Minibinder design against the ribosome-associated translation inhibitor RaiA

The binder covers a mostly helical surface of RaiA from a Candidatus Woesearchaeota archaeon, where charged and polar side chains surround a proline and a methionine. All structures and binding outcomes described here come from computation, not from measurement.

Target sequence (possibly one domain of the protein): MAKEIPDQEIIQFIGLKELEPMEQETVQRLTTENYTKIKRDLKNITSLKVHVKTYKKEGEQKKFSLHVQAIYPGGTIESNRSHDFELPRAIHKAFNDIKEQIHHKLHTDTNREKAYE

Starting binder, 88 residues: SKAKQKAFVKVMKLRLEEAIENKIYFLILVNLARNVIKDLEKERKREGKLSKDTEEYLRQLQEIYEYAIEVAKKRFGVDVDEEFNNNQ

In silico complex, binder last:
């Protein structure tokens, strides 16, 4: 049984149909860019789900909420508190949160460096 | 709106050219164009017509899509209709 899952099956979008086409393009582009970096650091990722919710605030200004979930053999990494009135900022906040959690995990693994000196 | 339609057409052309070396992103963009076209065609069927500006928008998106499906086949060996016809 092959352990490799096609990239198209790993990346999943939820809530895109509620977005304008330009917004859908933005989510897809920035997710793909961040996925490349995440895949390099979090080997054997099996799922990256990107859920975009929109909320209308009084005064009709739309706000975006991002929930990103990365699943890999070692567990699940989630970002579920990223909001912004600007969609690119909300996306960057969510993926920065994911990357910081990955970095923390890698930093914990790097503690083995002390054993090699 | 007409301004948003024009902006999207311009962005799609730019992004497809940028994505020529990135199969994942290219196919995501092709699927986006496909879905927008399908939505416009459904609207035309439901309403009996589209505005003059929206017909031009649809025509431009169809031209972009035809280019993109040929590129997908030539560069990645992907038949877009077979790849994306599963609406289940």
């Amino acid at each position: 049984m092959a352990k490799e899952i096609p990239d198209q099956e790993i990346i999943q979008f939820i809530g895109l149909k509620e977005l304008e086409p330009m917004e859908q393009e933005t989510v897809q582009r920035l997710t793909t860019e961040n996925y490349t970096k995440i895949k390099r650091d979090l080997k054997n990722i099996t799922s990256l789900k990107v859920h975009v919710k929109t909320y209308k605030k009084e005064g009709e200004q739309k706000k975006f909420s991002l929930h990103v979930q990365a699943i890999y053999p070692g567990g699940t990494i989630e970002s579920n508190r990223s909001h912004d009135f600007e969609l690119p900022r909300a996306i960057h906040k969510a993926f920065n949160d994911i990357k910081e959690q990955i970095h923390h995990k890698l930093h914990t693994d790097t503690n083995r460096e002390k054993a090699y000196e | 709106s007409k301004a948003k339609q024009k902006a999207f057409v311009k962005v799609m052309k730019l992004r497809l050219e940028e994505a020529i070396e990135n199969k994942i992103y290219f196919l995501i963009l092709v699927n986006l164009a496909r879905n927008v076209i399908k939505d416009l065609e459904k609207e035309r069927k439901r309403e009996g017509k589209l505005s003059k500006d929206t017909e031009e928008y649809l025509r431009q998106l169809q031209e972009i899509y035809e280019y993109a499906i040929e590129v997908a086949k030539k560069r990645f060996g992907v038949d877009v209709d077979e790849e994306f016809n599963n609406n289940q």

At the start, binder helix 1 places Lys4, Phe8, Val11 and Arg15 along the target from Glu20 to Arg29. Helix 2 contributes Ile24, Tyr25, Ile28, Leu32 and Val36. Substitutions are always in the binder, and each variant is built on and compared with the incumbent, the best design so far.

Variant 1. In simulations of the complex, p.Asn86Asp is predicted to bind about as favorably as the incumbent. This helix 4 position has no steady contact with the target as either an amide or an acid, so the new charge has no evident partner. The starting design stays.

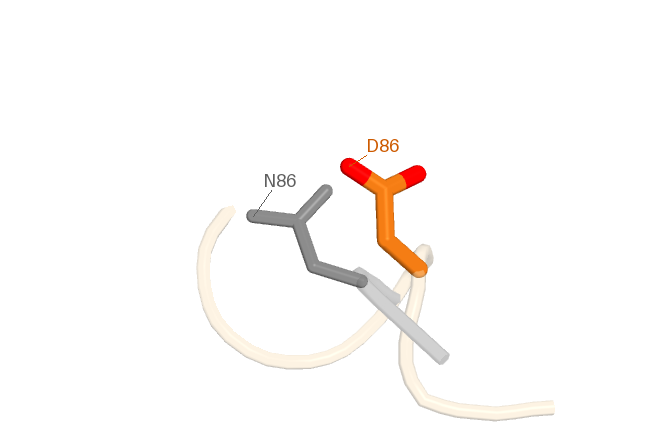
Close-up of p.Asn86Asp with the old side chain gray and the new one orange; target residues, blue in other close-ups, are too distant to appear. Dashes in these pictures mark polar contacts in a single prediction; only those that persist from model to model count as bonds in the text.

Variant 2. The pair p.Lys23Arg/p.Leu32Tyr likely disfavors complex formation and is dropped. Binder Leu32, in helix 2, packs on target Gln24 and Glu25, whereas tyrosine lies against Leu16, Gln24 and Gln28 and hydrogen-bonds to Gln24. Position 23 trades a faint contact with target Gln8 for one with Asp7. The binder shifts, gaining some contacts, but its Phe8, Arg15 and Ile28 lose their packing on target Met22, Arg29 and Gln28, respectively. The ring may be too bulky for the original fit, though it is not tested alone.

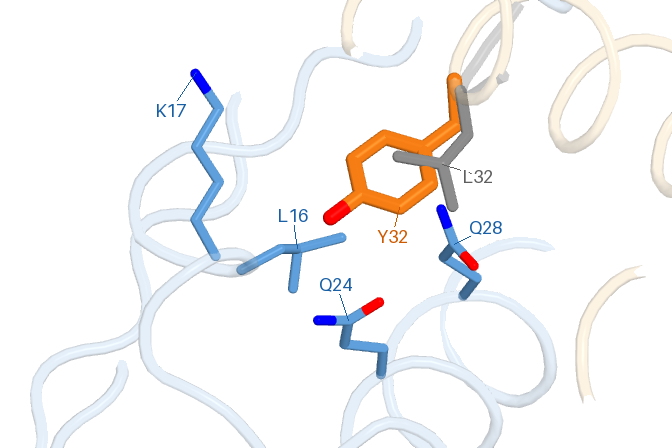
p.Leu32Tyr near target Leu16, Lys17, Gln24 and Gln28, with the old binder laid onto the new pose.

Variant 3. Basically, p.Leu27Phe/p.Val36Arg pushes predicted binding far downward, and is discarded. In the incumbent's helix 2, Leu27 only grazes target Gln8, while Val36 rests on target Pro21. The variant cannot be placed reliably on the target. A long, charged arginine seems a poor partner for a nonpolar proline ring, but the larger phenylalanine may share the blame.

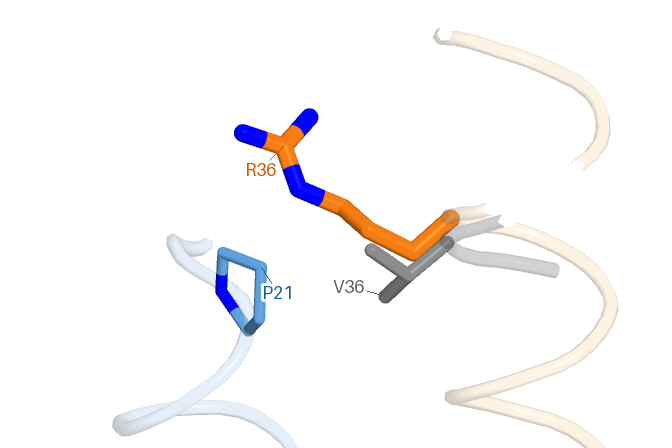
p.Val36Arg beside target Pro21, with the variant laid onto the earlier design's pose.

Variant 4. The p.Ala7Lys/p.Gln62Glu/p.Asp81Glu/p.Phe84Leu variant is expected to bind about as well as the incumbent and is not kept. Position 7 in helix 1 just brushes target Met22, as alanine or as lysine. The other three sites, in helices 3 and 4, have no lasting target contact before or after.

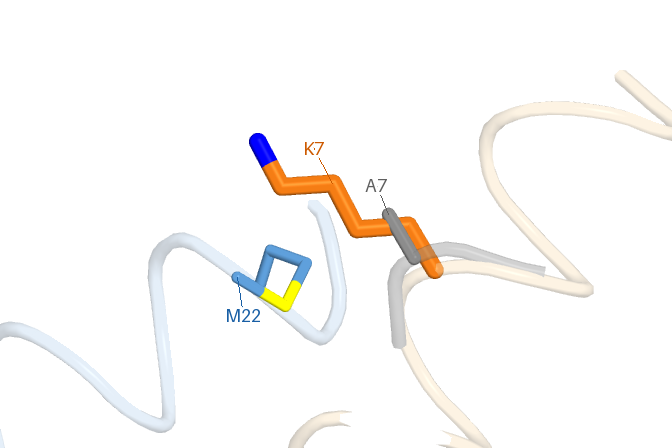
p.Ala7Lys beside target Met22.

Variant 5. The combination p.Val11Lys/p.Leu29Ile likely disfavors complex formation strongly and is rejected. Val11 in helix 1 sits against target Met22 and Glu25, and Leu29 in helix 2 lightly touches the same glutamate. No dependable binding mode emerges for the variant. Lysine might in principle pair with Glu25, but may not fit the space valine fills; the change in branching at position 29 could also matter.

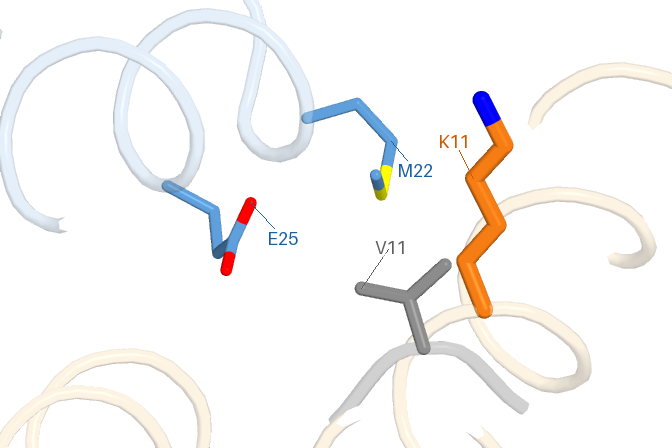
p.Val11Lys with target Met22 and Glu25.

Variant 6. On its own, p.Leu32Val pushes predicted binding sharply downward, so leucine stays. The binder no longer settles convincingly on the target. Valine is shorter, probably too short to reproduce the packing on target Gln24 and Glu25, and its beta branch suits a helix less well. Together with the tyrosine in variant 2, this suggests a site that selects for size and shape.

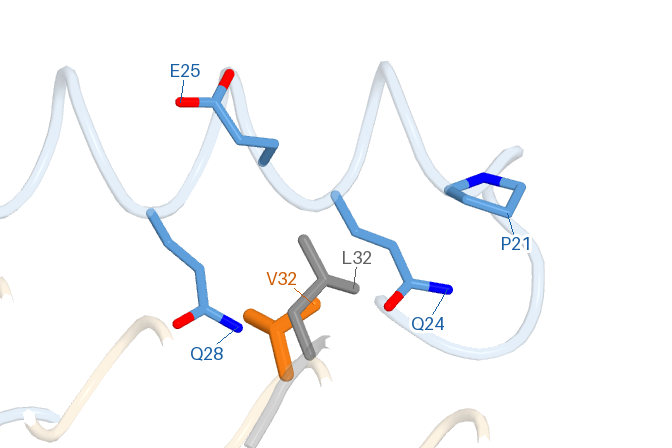
p.Leu32Val among target Pro21, Gln24, Glu25 and Gln28.

Variant 7. In simulations, p.Glu47Lys/p.Glu83His is predicted to bind more favorably than the incumbent and replaces it. In helix 4, Glu83 has no steady target contact, but His83 hydrogen-bonds to target Gln8. Position 47 in helix 2 stays out of the interface. The new bond may help, as may removing two negative charges from a binder facing an acid-rich surface, but the two substitutions are not separated.

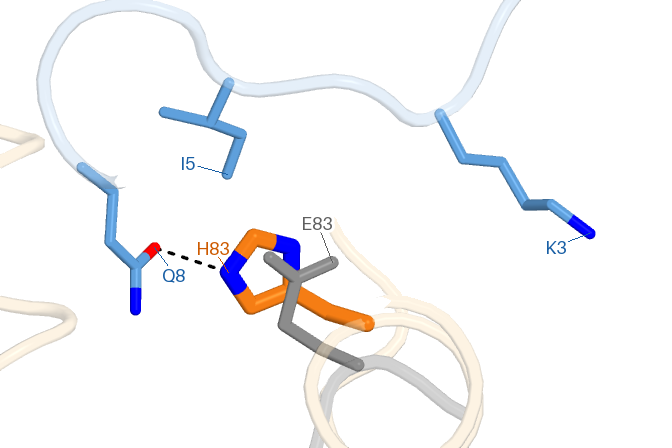
p.Glu83His near target Lys3, Ile5 and Gln8.

Variant 8. The set p.Asn22Tyr/p.Ile28Asp/p.Asn35Trp/p.His83Tyr likely disfavors complex formation by a wide margin and is dropped. Binder Asp28 still lies against target Gln28, but puts a charge where isoleucine offers a nonpolar surface. Tyr83 touches target Gln8 without the histidine's hydrogen bond. Loop position 22 loses a light contact with target Thr32, and Trp35 in helix 2 gains one with target Lys17. Partly burying the aspartate is a plausible cost, although any of the four could contribute.

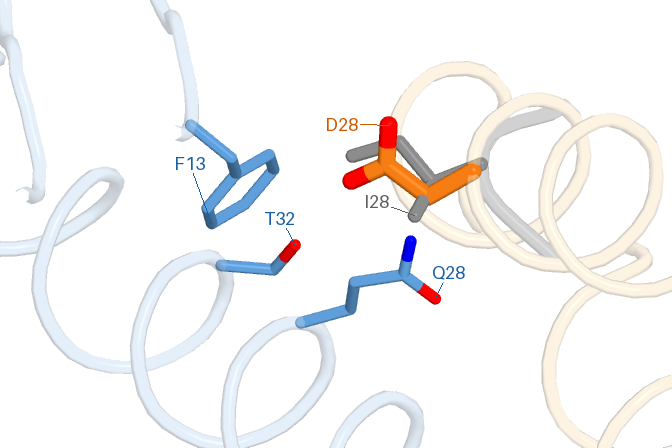
p.Ile28Asp with target Phe13, Gln28 and Thr32.

Variant 9. Basically, p.Tyr25Phe sends predicted binding steeply downward, and tyrosine is retained. Both rings pack on target Arg29 and Thr32 from helix 2, but only tyrosine can hydrogen-bond to target Glu25. Since the hydroxyl is the sole chemical difference, this position appears to need a side chain able to hydrogen-bond within its polar surroundings.

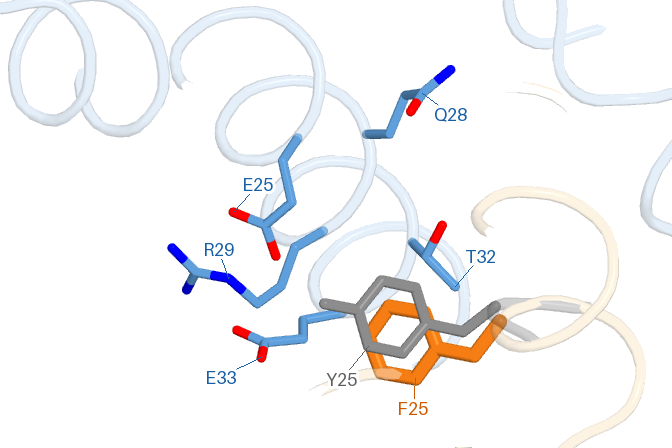
p.Tyr25Phe among target Glu25, Gln28, Arg29, Thr32 and Glu33.

Variant 10. The p.Lys23Ile variant is predicted to bind less favorably than the incumbent and is not kept. In these complexes, neither side chain at this helix 2 position holds a steady contact with the target, so the contacts do not explain the loss.

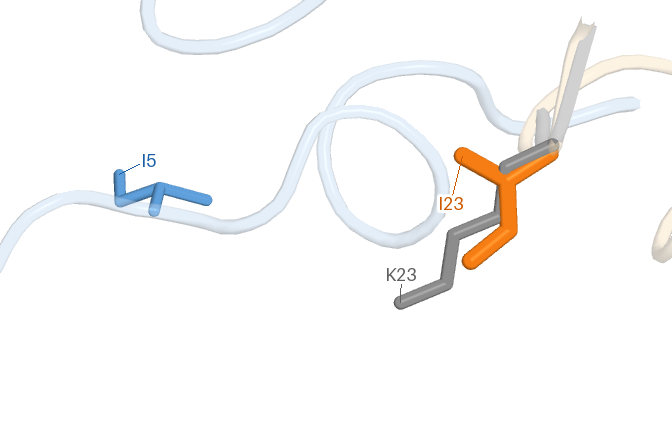
p.Lys23Ile near target Ile5.

Variant 11. The pair p.Tyr57Phe/p.Glu82Asp likely disfavors complex formation heavily and is discarded. Tyr57 in helix 3 skims target Pro21, a contact that phenylalanine does not maintain. Position 82 in helix 4 is free of steady target contacts in both forms. So small a change at the interface does not account for so large a drop.

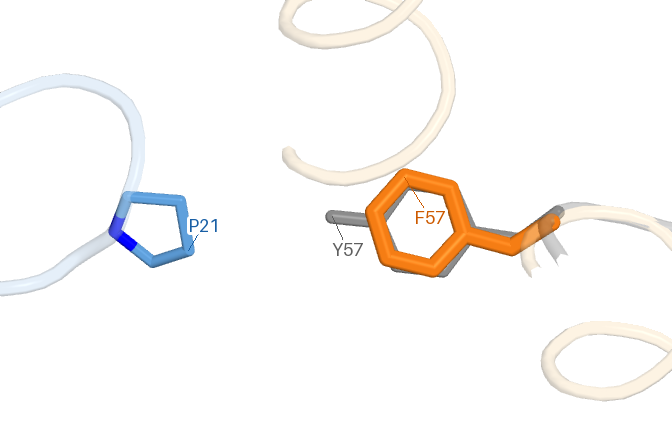
p.Tyr57Phe near target Pro21.

Variant 12. The single substitution p.Ile24Leu pushes predicted binding upward and gives a new incumbent. Binder Ile24 in helix 2 packs only on target Asp7, while leucine reaches Asp7, Gln8, Thr32 and Tyr35. The two side chains have the same atoms, but leucine branches farther from the backbone, which probably lets it fill this part of the surface more completely.

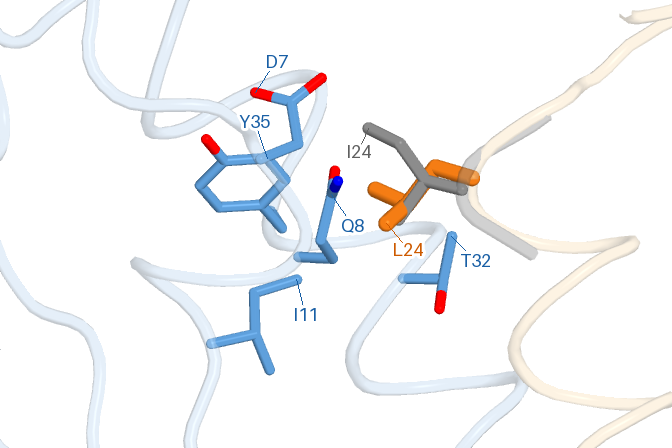
p.Ile24Leu with target Asp7, Gln8, Ile11, Thr32 and Tyr35.

Variant 13. In simulations, p.Lys74Glu is predicted to bind about as favorably as the incumbent, which stays. The charge reversal falls in helix 3, where neither residue engages the target. Charge at this remote site seems to matter little.

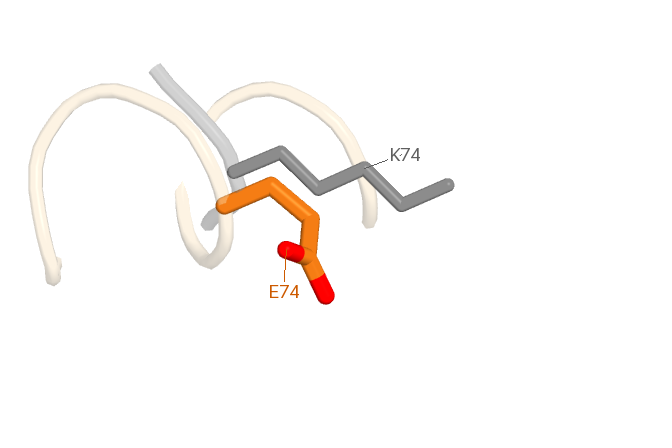
p.Lys74Glu, with no target residue close enough to be drawn.

Variant 14. The pair p.Ala7Arg/p.Arg15Lys likely disfavors complex formation strongly and is rejected. Arg15 in helix 1 packs on target Glu25 and Arg29 and forms a salt bridge with Glu25. Lysine loses Glu25 yet stays against the like-charged Arg29, which probably leaves repulsion without the compensating attraction. Binder Arg7 makes fuller contact with target Met22 than alanine does, but its own effect is unresolved.

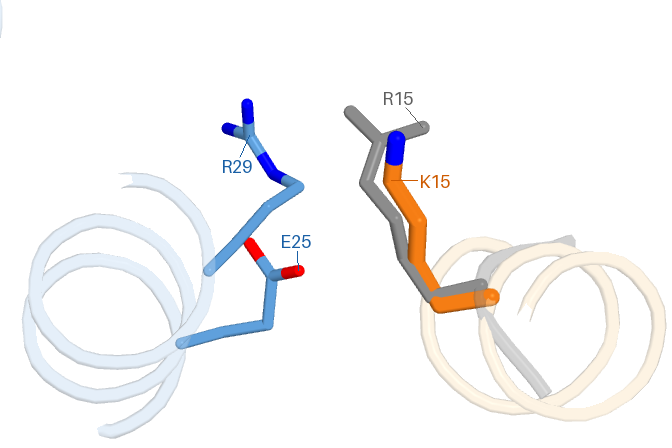
p.Arg15Lys with target Glu25 and Arg29.

Variant 15. Basically, p.Asn86Ala moves predicted binding neither up nor down to any real degree, and is not kept. Like asparagine and aspartate, alanine has no steady target contact at this position near the end of helix 4.

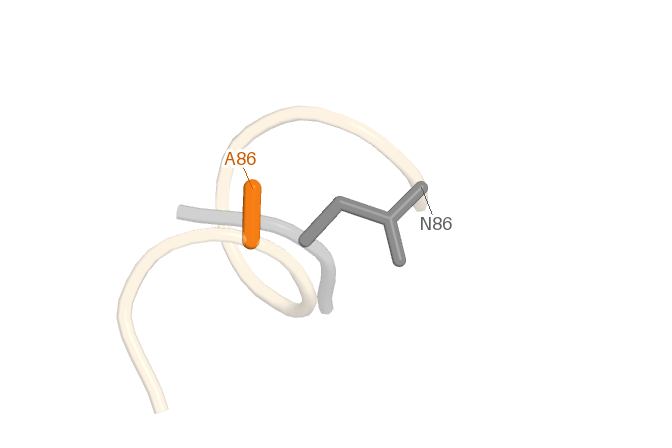
p.Asn86Ala, with no target residue near enough to show.

Variant 16. In simulations, p.Glu21Gly/p.Tyr25Gln/p.Ile28Leu/p.Asn85Asp is predicted to bind more favorably than the incumbent and takes its place. Binder Leu28 keeps the packing on target Gln28, adds a backbone hydrogen bond to it, and reaches target Phe13. Binder Gln25 gives up target Glu25 and Arg29 but hydrogen-bonds to Thr32, suggesting that the polar partner at this position can vary. Loop residue 21 and helix 4 residue 85 have no steady target contacts, and His83 loses its packing on target Gln8. The gain belongs to the four substitutions jointly.

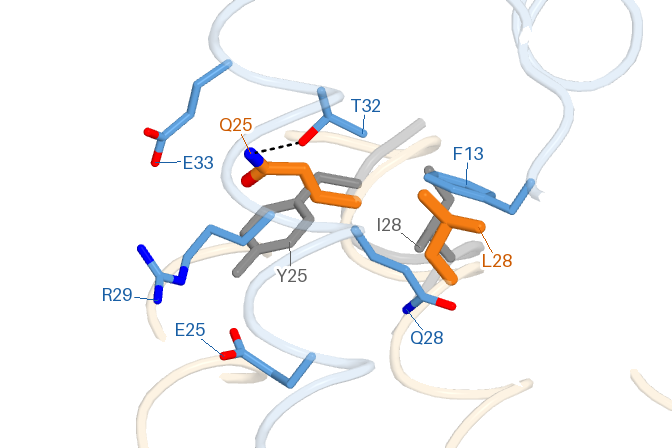
p.Tyr25Gln and p.Ile28Leu among target Phe13, Glu25, Gln28, Arg29, Thr32 and Glu33.

Variant 17. The substitution p.Arg15Pro likely disfavors complex formation severely, so arginine stays. The variant has no reliable placement on the target. Proline cannot form the salt bridge to target Glu25, and its lack of a backbone NH may also distort helix 1.

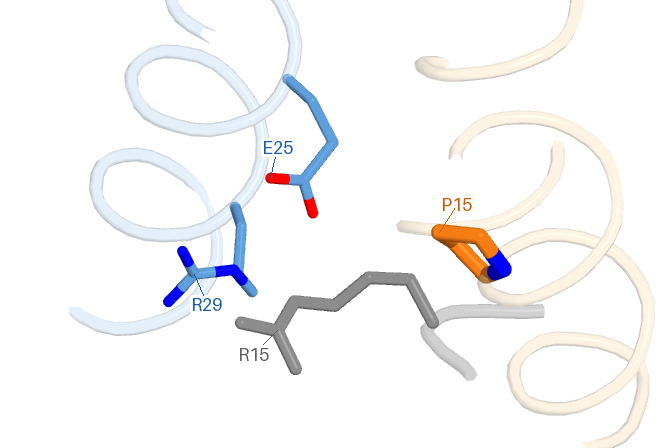
p.Arg15Pro with target Glu25 and Arg29.

The best design overall is variant 16, which carries p.Glu21Gly/p.Ile24Leu/p.Tyr25Gln/p.Ile28Leu/p.Glu47Lys/p.Glu83His/p.Asn85Asp. It is predicted to bind far better than the starting design, with a confidently modelled interface.

Final binder: SKAKQKAFVKVMKLRLEEAIGNKLQFLLLVNLARNVIKDLEKERKRKGKLSKDTEEYLRQLQEIYEYAIEVAKKRFGVDVDEHFDNNQ

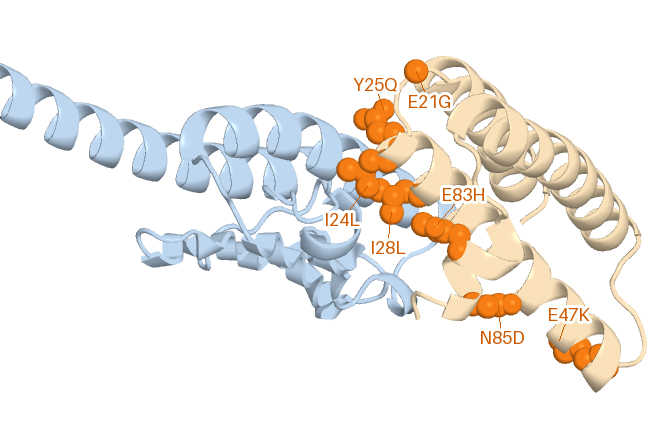
The final complex, with the target pale blue, the binder pale orange and side chains that differ from the start shown as orange spheres.

The predictions favor an interface carried by binder helices 1 and 2. On helix 1, they favor arginine at 15 to pair with target Glu25 and compact valine at 11 against target Met22 and Glu25. Lys4 pairs with target Glu20 and Phe8 covers target Pro21 and Met22, though neither is varied.

On helix 2, they favor leucine at 24 to span target Asp7, Gln8, Thr32 and Tyr35, and leucine at 32 against target Gln24 and Glu25. Position 25 appears to need a hydrogen-bonding side chain such as glutamine or tyrosine. Less certainly, since the evidence comes from combined substitutions, position 28 suits leucine against target Phe13 and Gln28, and position 36 suits valine on target Pro21.

The predictions argue against proline at 15, phenylalanine at 25, isoleucine at 23 and valine at 32. From combinations alone, they also caution against lysine at 15, tyrosine at 32 and charges at 11, 28 or 36. The changes tried at 74 and 86 make little predicted difference, but other positions with little target contact are not automatically safe to alter.